# A minibinder against a Paenibacillus DUF2642 protein

The starting design was an 85-residue minibinder set against a DUF2642 domain-containing protein from Paenibacillus. All structures and outcomes here were computed, and none was confirmed by experiment.

Target: MNLMDRLAQHVKHEVMLQAEGFASEAGMLQKVGKRFIRVSDQYFVPHTLHEIVLLNGPRKQGAASVSLRTTYGGSFSAELVKVGTDFAEVVVSREAARTKQWVLIPLARVISIEETG

Starting design: MPFPVRFSEVRSSLEFRGFRIYFLKSHFVIFNPEGRIVARLFRADPDDIFEVAIAVFADNGVDASDEEVRELAKEIARERRRNRQ

A model of the two together, with the target as the first chain:
């Protein structure tokens, strides 16, 4: 499963997008094309983003505890849900959000994933 | 208006058939002729830009050939590179 296939499962649900110098509010994922998505009437290219936070969807149980090293935010702890062909899907606890976030990270943004527990 | 633009940070711009492309340090933003933001792209290569432009033009009823859109995508990619350096 690639990132675009995973995103297609979330059409009509909300996402938040993070990239260099940009963090979106929650917006409706309206369309998934070959290389792009449309969120709140704006087009984005997912593989160029840092993170895509999935909102309002069914959740599966977590898996291995890991440390992710990223190109954009150093290292952080997460629960690894799966690794697709070009993305990692993780659950991350963020203090600012005061909740766990379900996050897709393009593998182009990932330096390493190391199991920690 | 979702995801606004700070125009004081715009470094350069391009225009194509009433669309405005504004280049910032980290990304660029496309406005349609009605003044609405329709795309926000980071690190996009010419193929990414082409696919987005085709979708944007279809949404706005623009009749541009694939060749024209390809050349526009290349021009945007070159301008993006200048603005990151």
């Amino acid at each position: 499963m690639n990132l675009m296939d995973r995103l297609a499962q979330h059409v009509k649900h909300e996402v938040m997008l993070q990239a260099e110098g940009f963090a979106s509010e929650a917006g409706m994922l309206q369309k998934v094309g070959k290389r792009f998505i449309r969120v709140s009437d704006q087009y984005f290219v997912p593989h160029t983003l840092h993170e895509i936070v999935l909102l309002n969807g069914p959740r599966k149980q977590g898996a291995a505890s890991v440390s992710l090293r990223t190109t954009y935010g150093g290292s952080f702890s997460a629960e690894l849900v799966k690794v697709g062909t070009d993305f990692a899907e993780v659950v991350v606890s963020r203090e600012a959000a005061r909740t766990k976030q379900w996050v897709l990270i393009p593998l182009a943004r990932v330096i390493s994933i190391e199991e920690t527990g | 208006m979702p995801f606004p633009v700070r125009f004081s940070e715009v470094r350069s711009s391009l225009e194509f058939r009433g669309f405005r492309i504004y280049f910032l340090k980290s990304h660029f933003v496309i406005f349609n002729p009605e003044g609405r933001i329709v795309a926000r792209l980071f690190r996009a290569d010419p193929d990414d830009i082409f696919e987005v432009a085709i979708a944007v033009f279809a949404d706005n009823g623009v009749d541009a050939s694939d060749e024209e859109v390809r050349e526009l995508a290349k021009e945007i990619a070159r301008e993006r590179r200048r603005n990151r350096q």

A binder strand, Val38 to Leu41, formed backbone hydrogen bonds with target Tyr43. Binder Phe3, Arg40 and Phe42 gathered around target Phe22, while the binder's first helix lay across target Arg35, Phe36 and Tyr43.

## The loops near target Glu20

Round 1 changed binder methionine 1 to serine, serine 26 to threonine, isoleucine 37 to valine and arginine 43 to glycine. Met1 had no steady contact, Ser26 and Arg43 engaged target Glu20, and Ile37 touched target Gln42. Applied to the starting design, these substitutions were predicted to favor binding, and the variant became the running best. Gly43 gave up a salt bridge but removed a positive charge near target Arg109, possibly easing repulsion, although no substitution was tested alone.

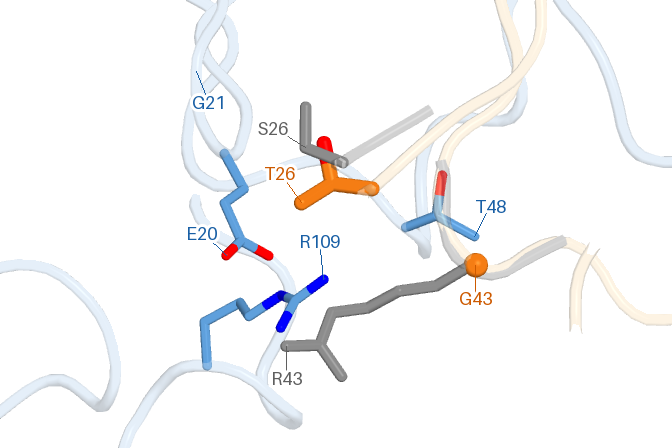
Serine 26 to threonine and arginine 43 to glycine (old side chains gray, new orange), with target Glu20 and Arg109 in blue. Here and below, any dashes link polar atoms that lie close in one sampled model; the description keeps to bonds found in a majority of the models.

## The strand and its neighbors

Round 2 changed arginine 40 to lysine, alanine 55 to aspartate and aspartate 59 to leucine. Arg40 had rested on target Phe22 and Phe44, Ala55 on target Phe36 and Tyr43, and Asp59 had paired with target Arg38. Predicted binding came out level with the running best, which was retained. Lys40 held both rings, and a new salt bridge from Asp55 to target Lys31 may have offset the one lost.

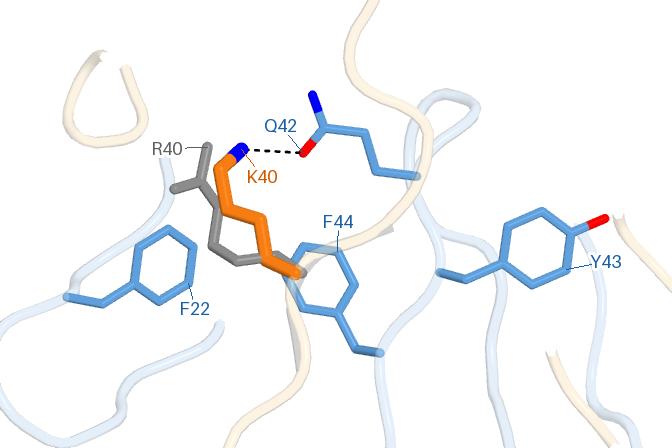
Arginine 40 to lysine, with target Phe22 and Phe44.

Round 3 revisited those sites with arginine 40 to tyrosine, alanine 55 to lysine and aspartate 59 to leucine, adding valine 56 to isoleucine against target Tyr43. The prediction flagged a possible large affinity loss. Lys55 sat near target Lys31, so repulsion may have compounded the loss of Asp59's salt bridge.

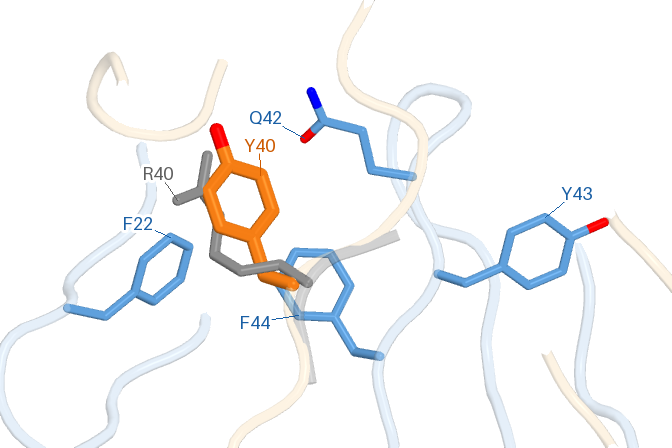
Arginine 40 to tyrosine, with target Phe22, Gln42 and Phe44.

Round 4 changed threonine 26 to serine, histidine 27 to arginine, valine 37 to leucine and glycine 43 to arginine. His27 had no steady partner, and the others met target Glu20, Gln42 and, faintly, Thr48. The modelled grip neither tightened nor loosened, and nothing was kept. Arg43 again approached target Arg109, weakening repulsion as the explanation for round 1.

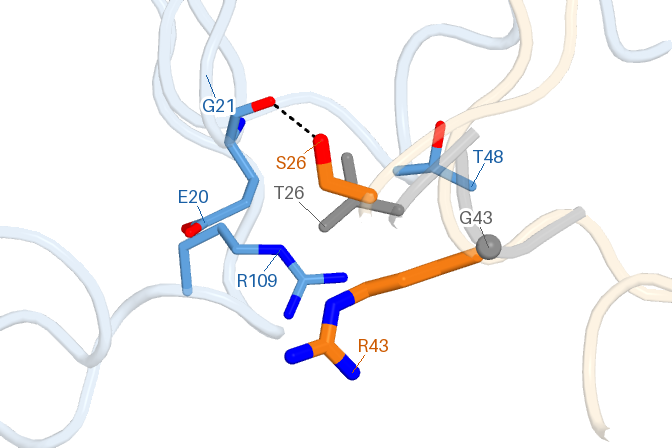
Glycine 43 to arginine and threonine 26 to serine, with target Glu20, Thr48 and Arg109.

## Around target Phe22 and Val45

Round 5 changed phenylalanine 3 to tryptophan, arginine 40 to tyrosine, phenylalanine 42 to glutamate and aspartate 47 to glutamine. The first three had surrounded target Phe22, while Asp47 grazed target Arg35. Applied to the running best, the set strongly disfavored predicted binding. Glu42 lost the packing against target Ala19, Phe22 and Leu49, a nonpolar patch probably ill suited to a charge.

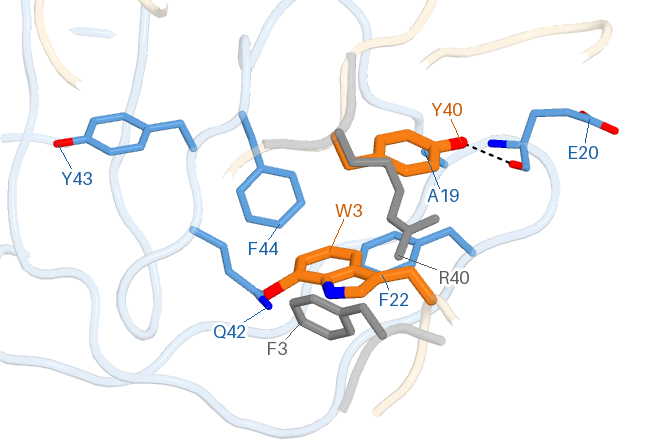
Phenylalanine 3 to tryptophan and arginine 40 to tyrosine near target Phe22 and Phe44, with the old binder overlaid on the new pose.

Round 6 changed phenylalanine 3 to methionine, alanine 39 to leucine, leucine 41 to arginine and aspartate 47 to asparagine. Ala39 had lain against target Tyr43, and Leu41 against target Phe44 and Val45. Computed binding fell far below the running best. No reliable placement emerged, so burial of Arg41's charge remained only a guess at the cause.

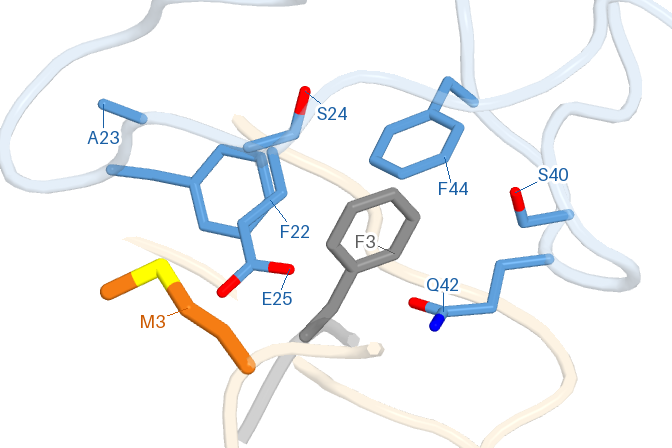
Phenylalanine 3 to methionine, with target Phe22, Gln42 and Phe44.

Round 7 changed alanine 44 to leucine, aspartate 48 to glutamate and alanine 55 to arginine. Ala44 had brushed target Thr48, and Asp48 had engaged target Arg35, Val45 and His47. The model flagged a possible affinity loss. Glu48 kept only the hydrogen bond to target His47, and Arg55 approached target Lys31. The longer acid and the like charges may both have hurt.

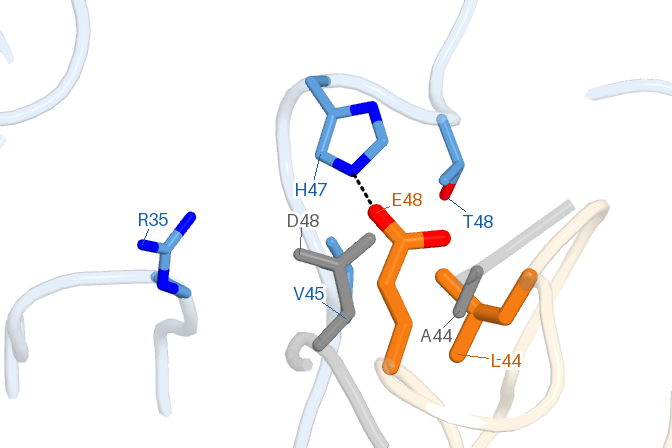
Aspartate 48 to glutamate and alanine 44 to leucine, with target Arg35, Val45 and His47.

Round 8 changed phenylalanine 3 to leucine, leucine 41 to arginine and alanine 55 to arginine, all at sites touching the target's aromatic rings. The predicted grip loosened sharply. The binder could not be placed with confidence, as in the earlier Arg41 variant, although both also lacked Phe3.

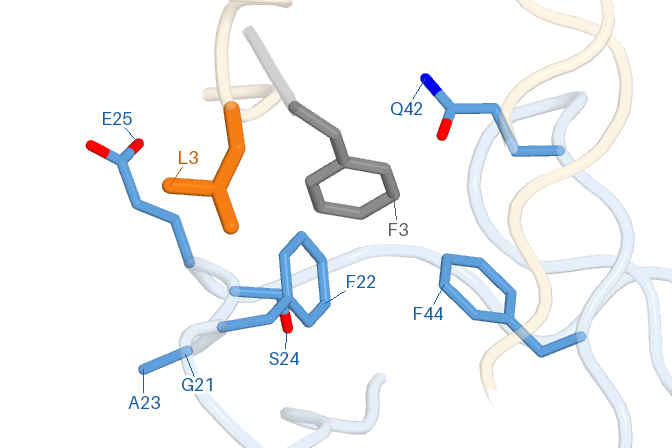
Phenylalanine 3 to leucine near target Phe22 and Phe44, with the variant overlaid on the earlier pose.

Round 9 changed phenylalanine 3, arginine 40 and leucine 41 each to alanine. All had touched target Phe44. Applied to the running best, this trimming was predicted to disfavor binding heavily. Ala40 kept its backbone bond to target Tyr43, but little packing survived at these sites, suggesting that strand pairing needed side-chain support.

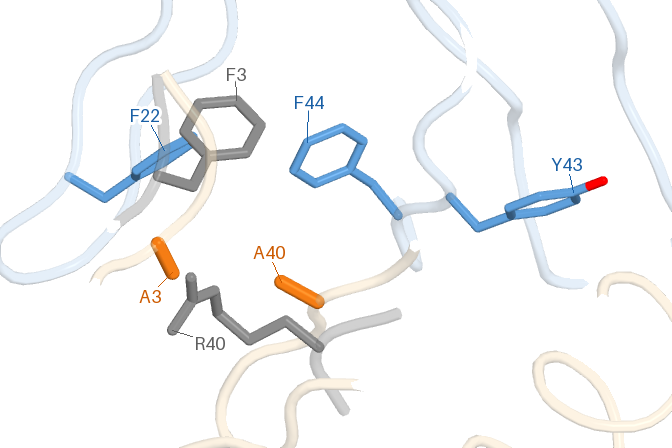
Phenylalanine 3 and arginine 40 to alanine near target Phe22 and Phe44, with the old binder overlaid on the new pose.

Round 10 changed alanine 39 to glutamine, phenylalanine 42 to aspartate, aspartate 48 to proline and aspartate 59 to glutamine. Their target partners had included Tyr43, Phe22, Arg35 and Arg38, respectively. The result for predicted binding was a large loss. No trustworthy pose was available to explain it, though removing a ring and two salt-bridging acids was plausibly costly.

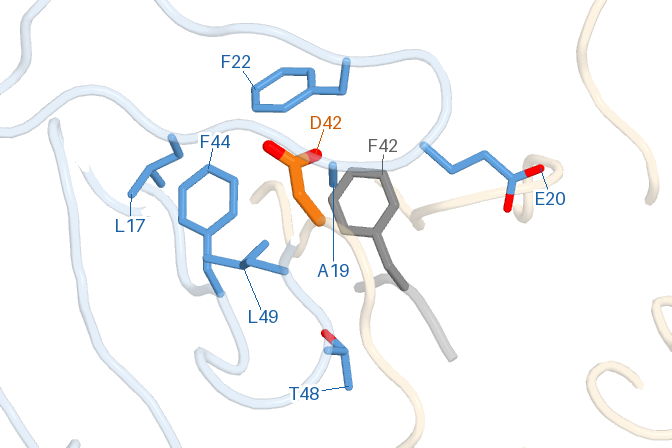
Phenylalanine 42 to aspartate near target Ala19, Phe22 and Leu49, with the variant overlaid on the earlier pose.

## Binder Phe3 and the helix face

Round 11 changed phenylalanine 3 to leucine, valine 52 to phenylalanine and alanine 55 to glutamate. Both helix residues had sat against target Phe36 and Tyr43. The prediction flagged a possible steep drop in affinity. Leu3 reached less of the target, and Phe52 left target Phe36 for Phe44 and Val45, perhaps crowding the binder's strand, which lost contacts.

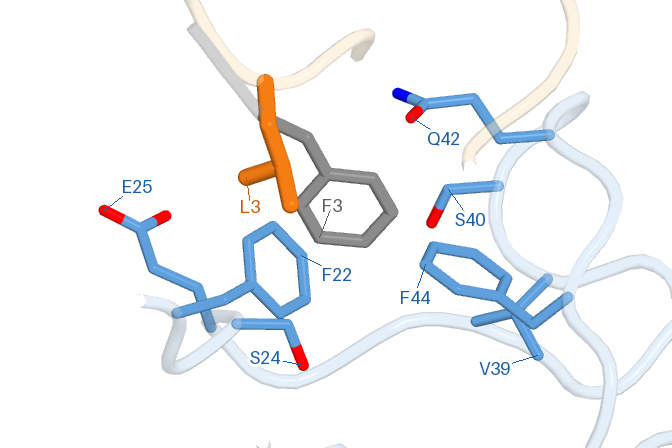
Phenylalanine 3 to leucine, with target Phe22, Ser24 and Phe44.

Round 12 combined phenylalanine 3 to leucine with aspartate 45 to tyrosine, glutamate 51 to tyrosine and valine 52 to tryptophan. Both acids had contacted target Arg35. The modelled grip slackened greatly. Leu3 only grazed target Phe22, Tyr45 found no steady partner, and neither Tyr51 nor Trp52 held target Phe36. Bulky rings seemed a poor fit for this face.

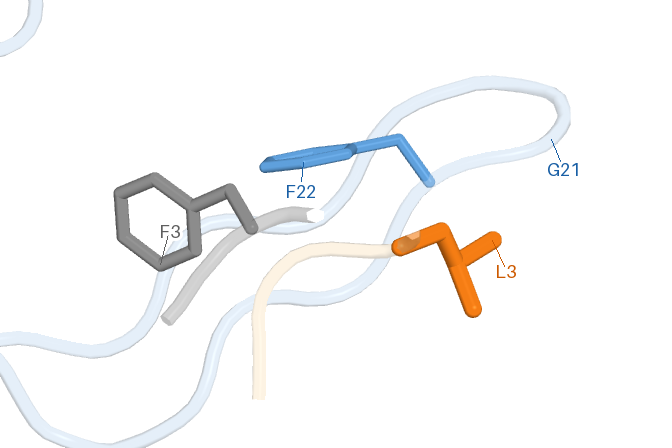
Phenylalanine 3 to leucine near target Gly21 and Phe22, with the old binder overlaid on the new pose.

Round 13 changed phenylalanine 3 to leucine, alanine 39 to serine, phenylalanine 42 to methionine and alanine 55 to glutamate. The phenylalanines had shared target Phe22, and the alanines target Tyr43. Applied to the running best, the set strongly disfavored computed binding. Ser39 gained a hydrogen bond and Glu55 a salt bridge to target Lys31, apparently too little to replace the lost aromatic packing.

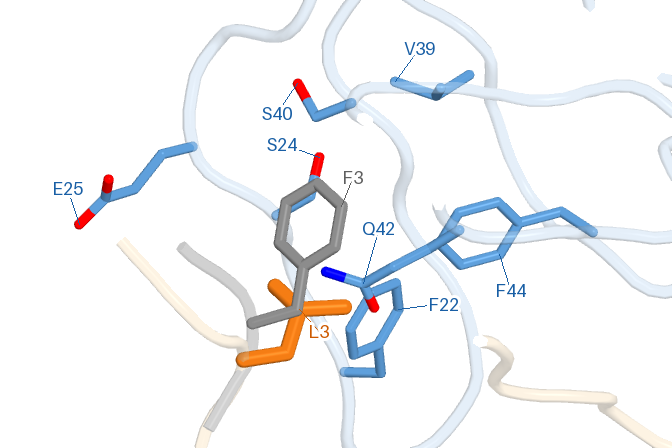
Phenylalanine 3 to leucine, with target Phe22, Gln42 and Phe44.

## The acids facing target Arg35

Round 14 changed threonine 26 to serine, arginine 40 to alanine, aspartate 48 to alanine and glutamate 51 to lysine. Arg40 had covered target Phe22, and both acids had met target Arg35. Predicted binding showed a loss relative to the running best. Ala40 no longer reached that ring, and Ala48 made no polar contacts; either could have contributed.

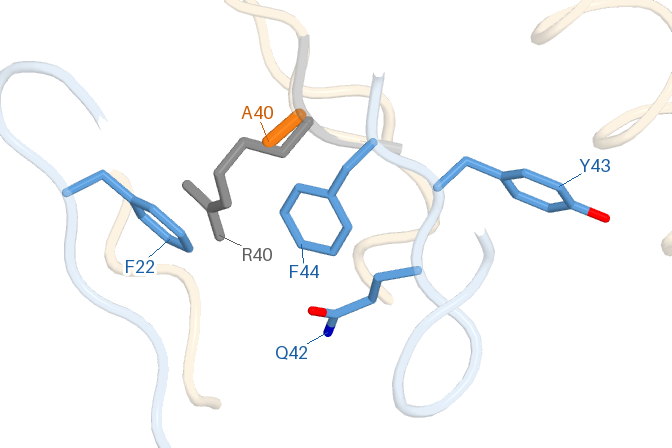
Arginine 40 to alanine, with target Phe22 and Phe44.

Round 15 changed aspartate 47 to isoleucine, aspartate 48 to alanine, glutamate 51 to proline and arginine 84 to histidine. The acids had bordered target Arg35, and Arg84 had skimmed target Glu20. The model flagged a possible decline in affinity. Ala48 touched only target Val45, again implicating the missing aspartate, though proline may also have strained the helix.

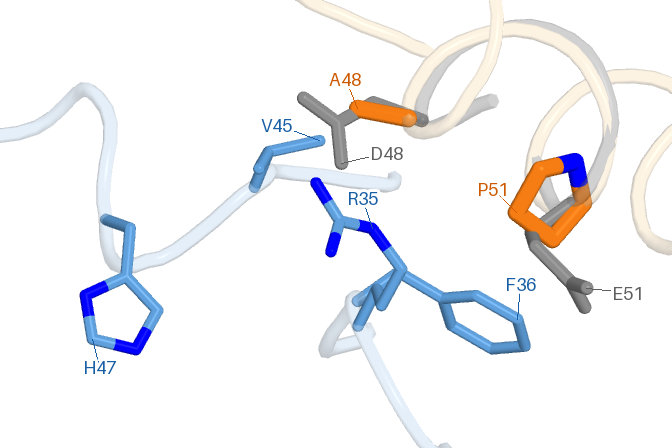
Aspartate 48 to alanine and glutamate 51 to proline, with target Arg35, Phe36 and His47.

Round 16 changed valine 37 to isoleucine, phenylalanine 42 to methionine, aspartate 45 to valine and valine 56 to threonine. Their target partners had included Gln42, Leu49, Arg35 and Tyr43, respectively. The predicted grip loosened severely. Met42 missed target Leu49, Val45 could form no salt bridge, and Thr56 scarcely met target Tyr43, so several losses probably added up.

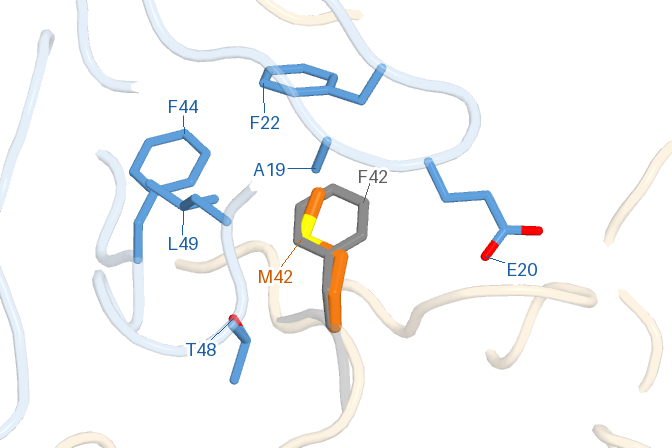
Phenylalanine 42 to methionine, with target Ala19, Phe22 and Leu49.

## The rim and the strand

Round 17 changed serine 1 to proline, threonine 26 to proline and aspartate 47 to leucine. Thr26 had leaned on target Glu20, while the others made glancing contacts. Applied to the running best, the set was neutral for predicted binding and was not kept. Pro26 still met target Glu20 and Leu47 lay against target Arg35, suggesting tolerant edge positions.

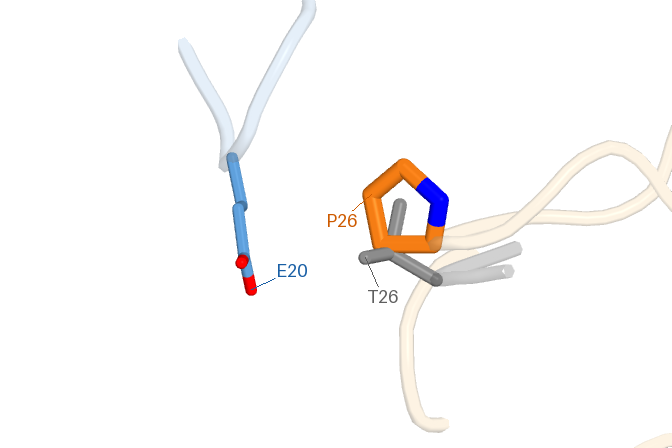
Threonine 26 to proline, with target Glu20.

Round 18 changed histidine 27 to glycine, arginine 40 to isoleucine and glutamate 71 to aspartate. Only Arg40 had steady target contacts, with Phe22, Tyr43 and Phe44. Predicted binding showed a gain, and the variant became the running best. Ile40 preserved those contacts, while binder Phe3 lost target Ser24, Val39 and Ser40. Isoleucine is nonpolar and favors strands, making it the likeliest contributor, though it was not tested alone.

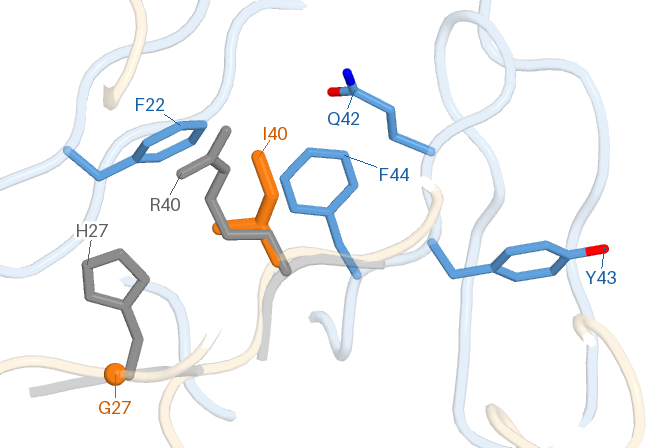
Arginine 40 to isoleucine and histidine 27 to glycine, with target Phe22, Tyr43 and Phe44.

## The whole interface

The best design overall carried the substitutions of rounds 1 and 18. Its predicted binding was far better than the starting design's, with a confidently modelled interface.

Final design: SPFPVRFSEVRSSLEFRGFRIYFLKTGFVIFNPEGRVVAILFGADPDDIFEVAIAVFADNGVDASDEEVRDLAKEIARERRRNRQ

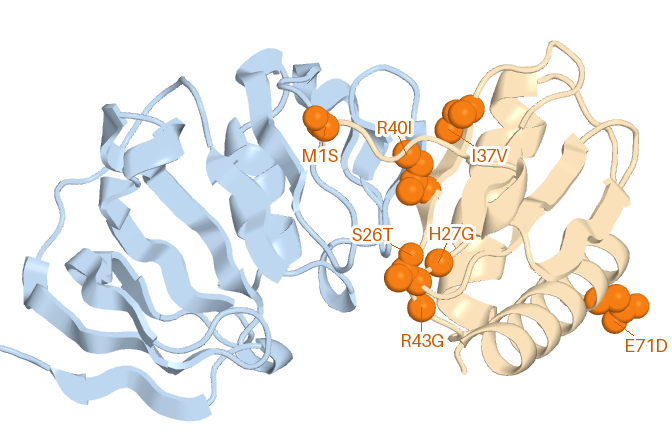
The final complex, with the target pale blue, the binder pale orange and side chains that differ from the start as orange spheres.

The predictions favored a binder strand paired with target Tyr43, with nonpolar Ile40, Leu41 and Phe42 covering target Phe22, Phe44, Val45 and Leu49, supported by binder Phe3. On the binder's helix, they favored compact Val52, Ala55 and Val56 over the target's rings, Asp48 between target Arg35 and His47, and an acid within reach of target Arg38 or Lys31. Binder positions 1, 26, 27, 37 and 47 tolerated variety.

They disfavored variants that replaced binder Phe3, Phe42 or Asp48, or that put tyrosine or alanine at 40, a large ring at 52, or a positive charge at 41 or 55. Because substitutions always came in groups, each of these preferences remained an inference.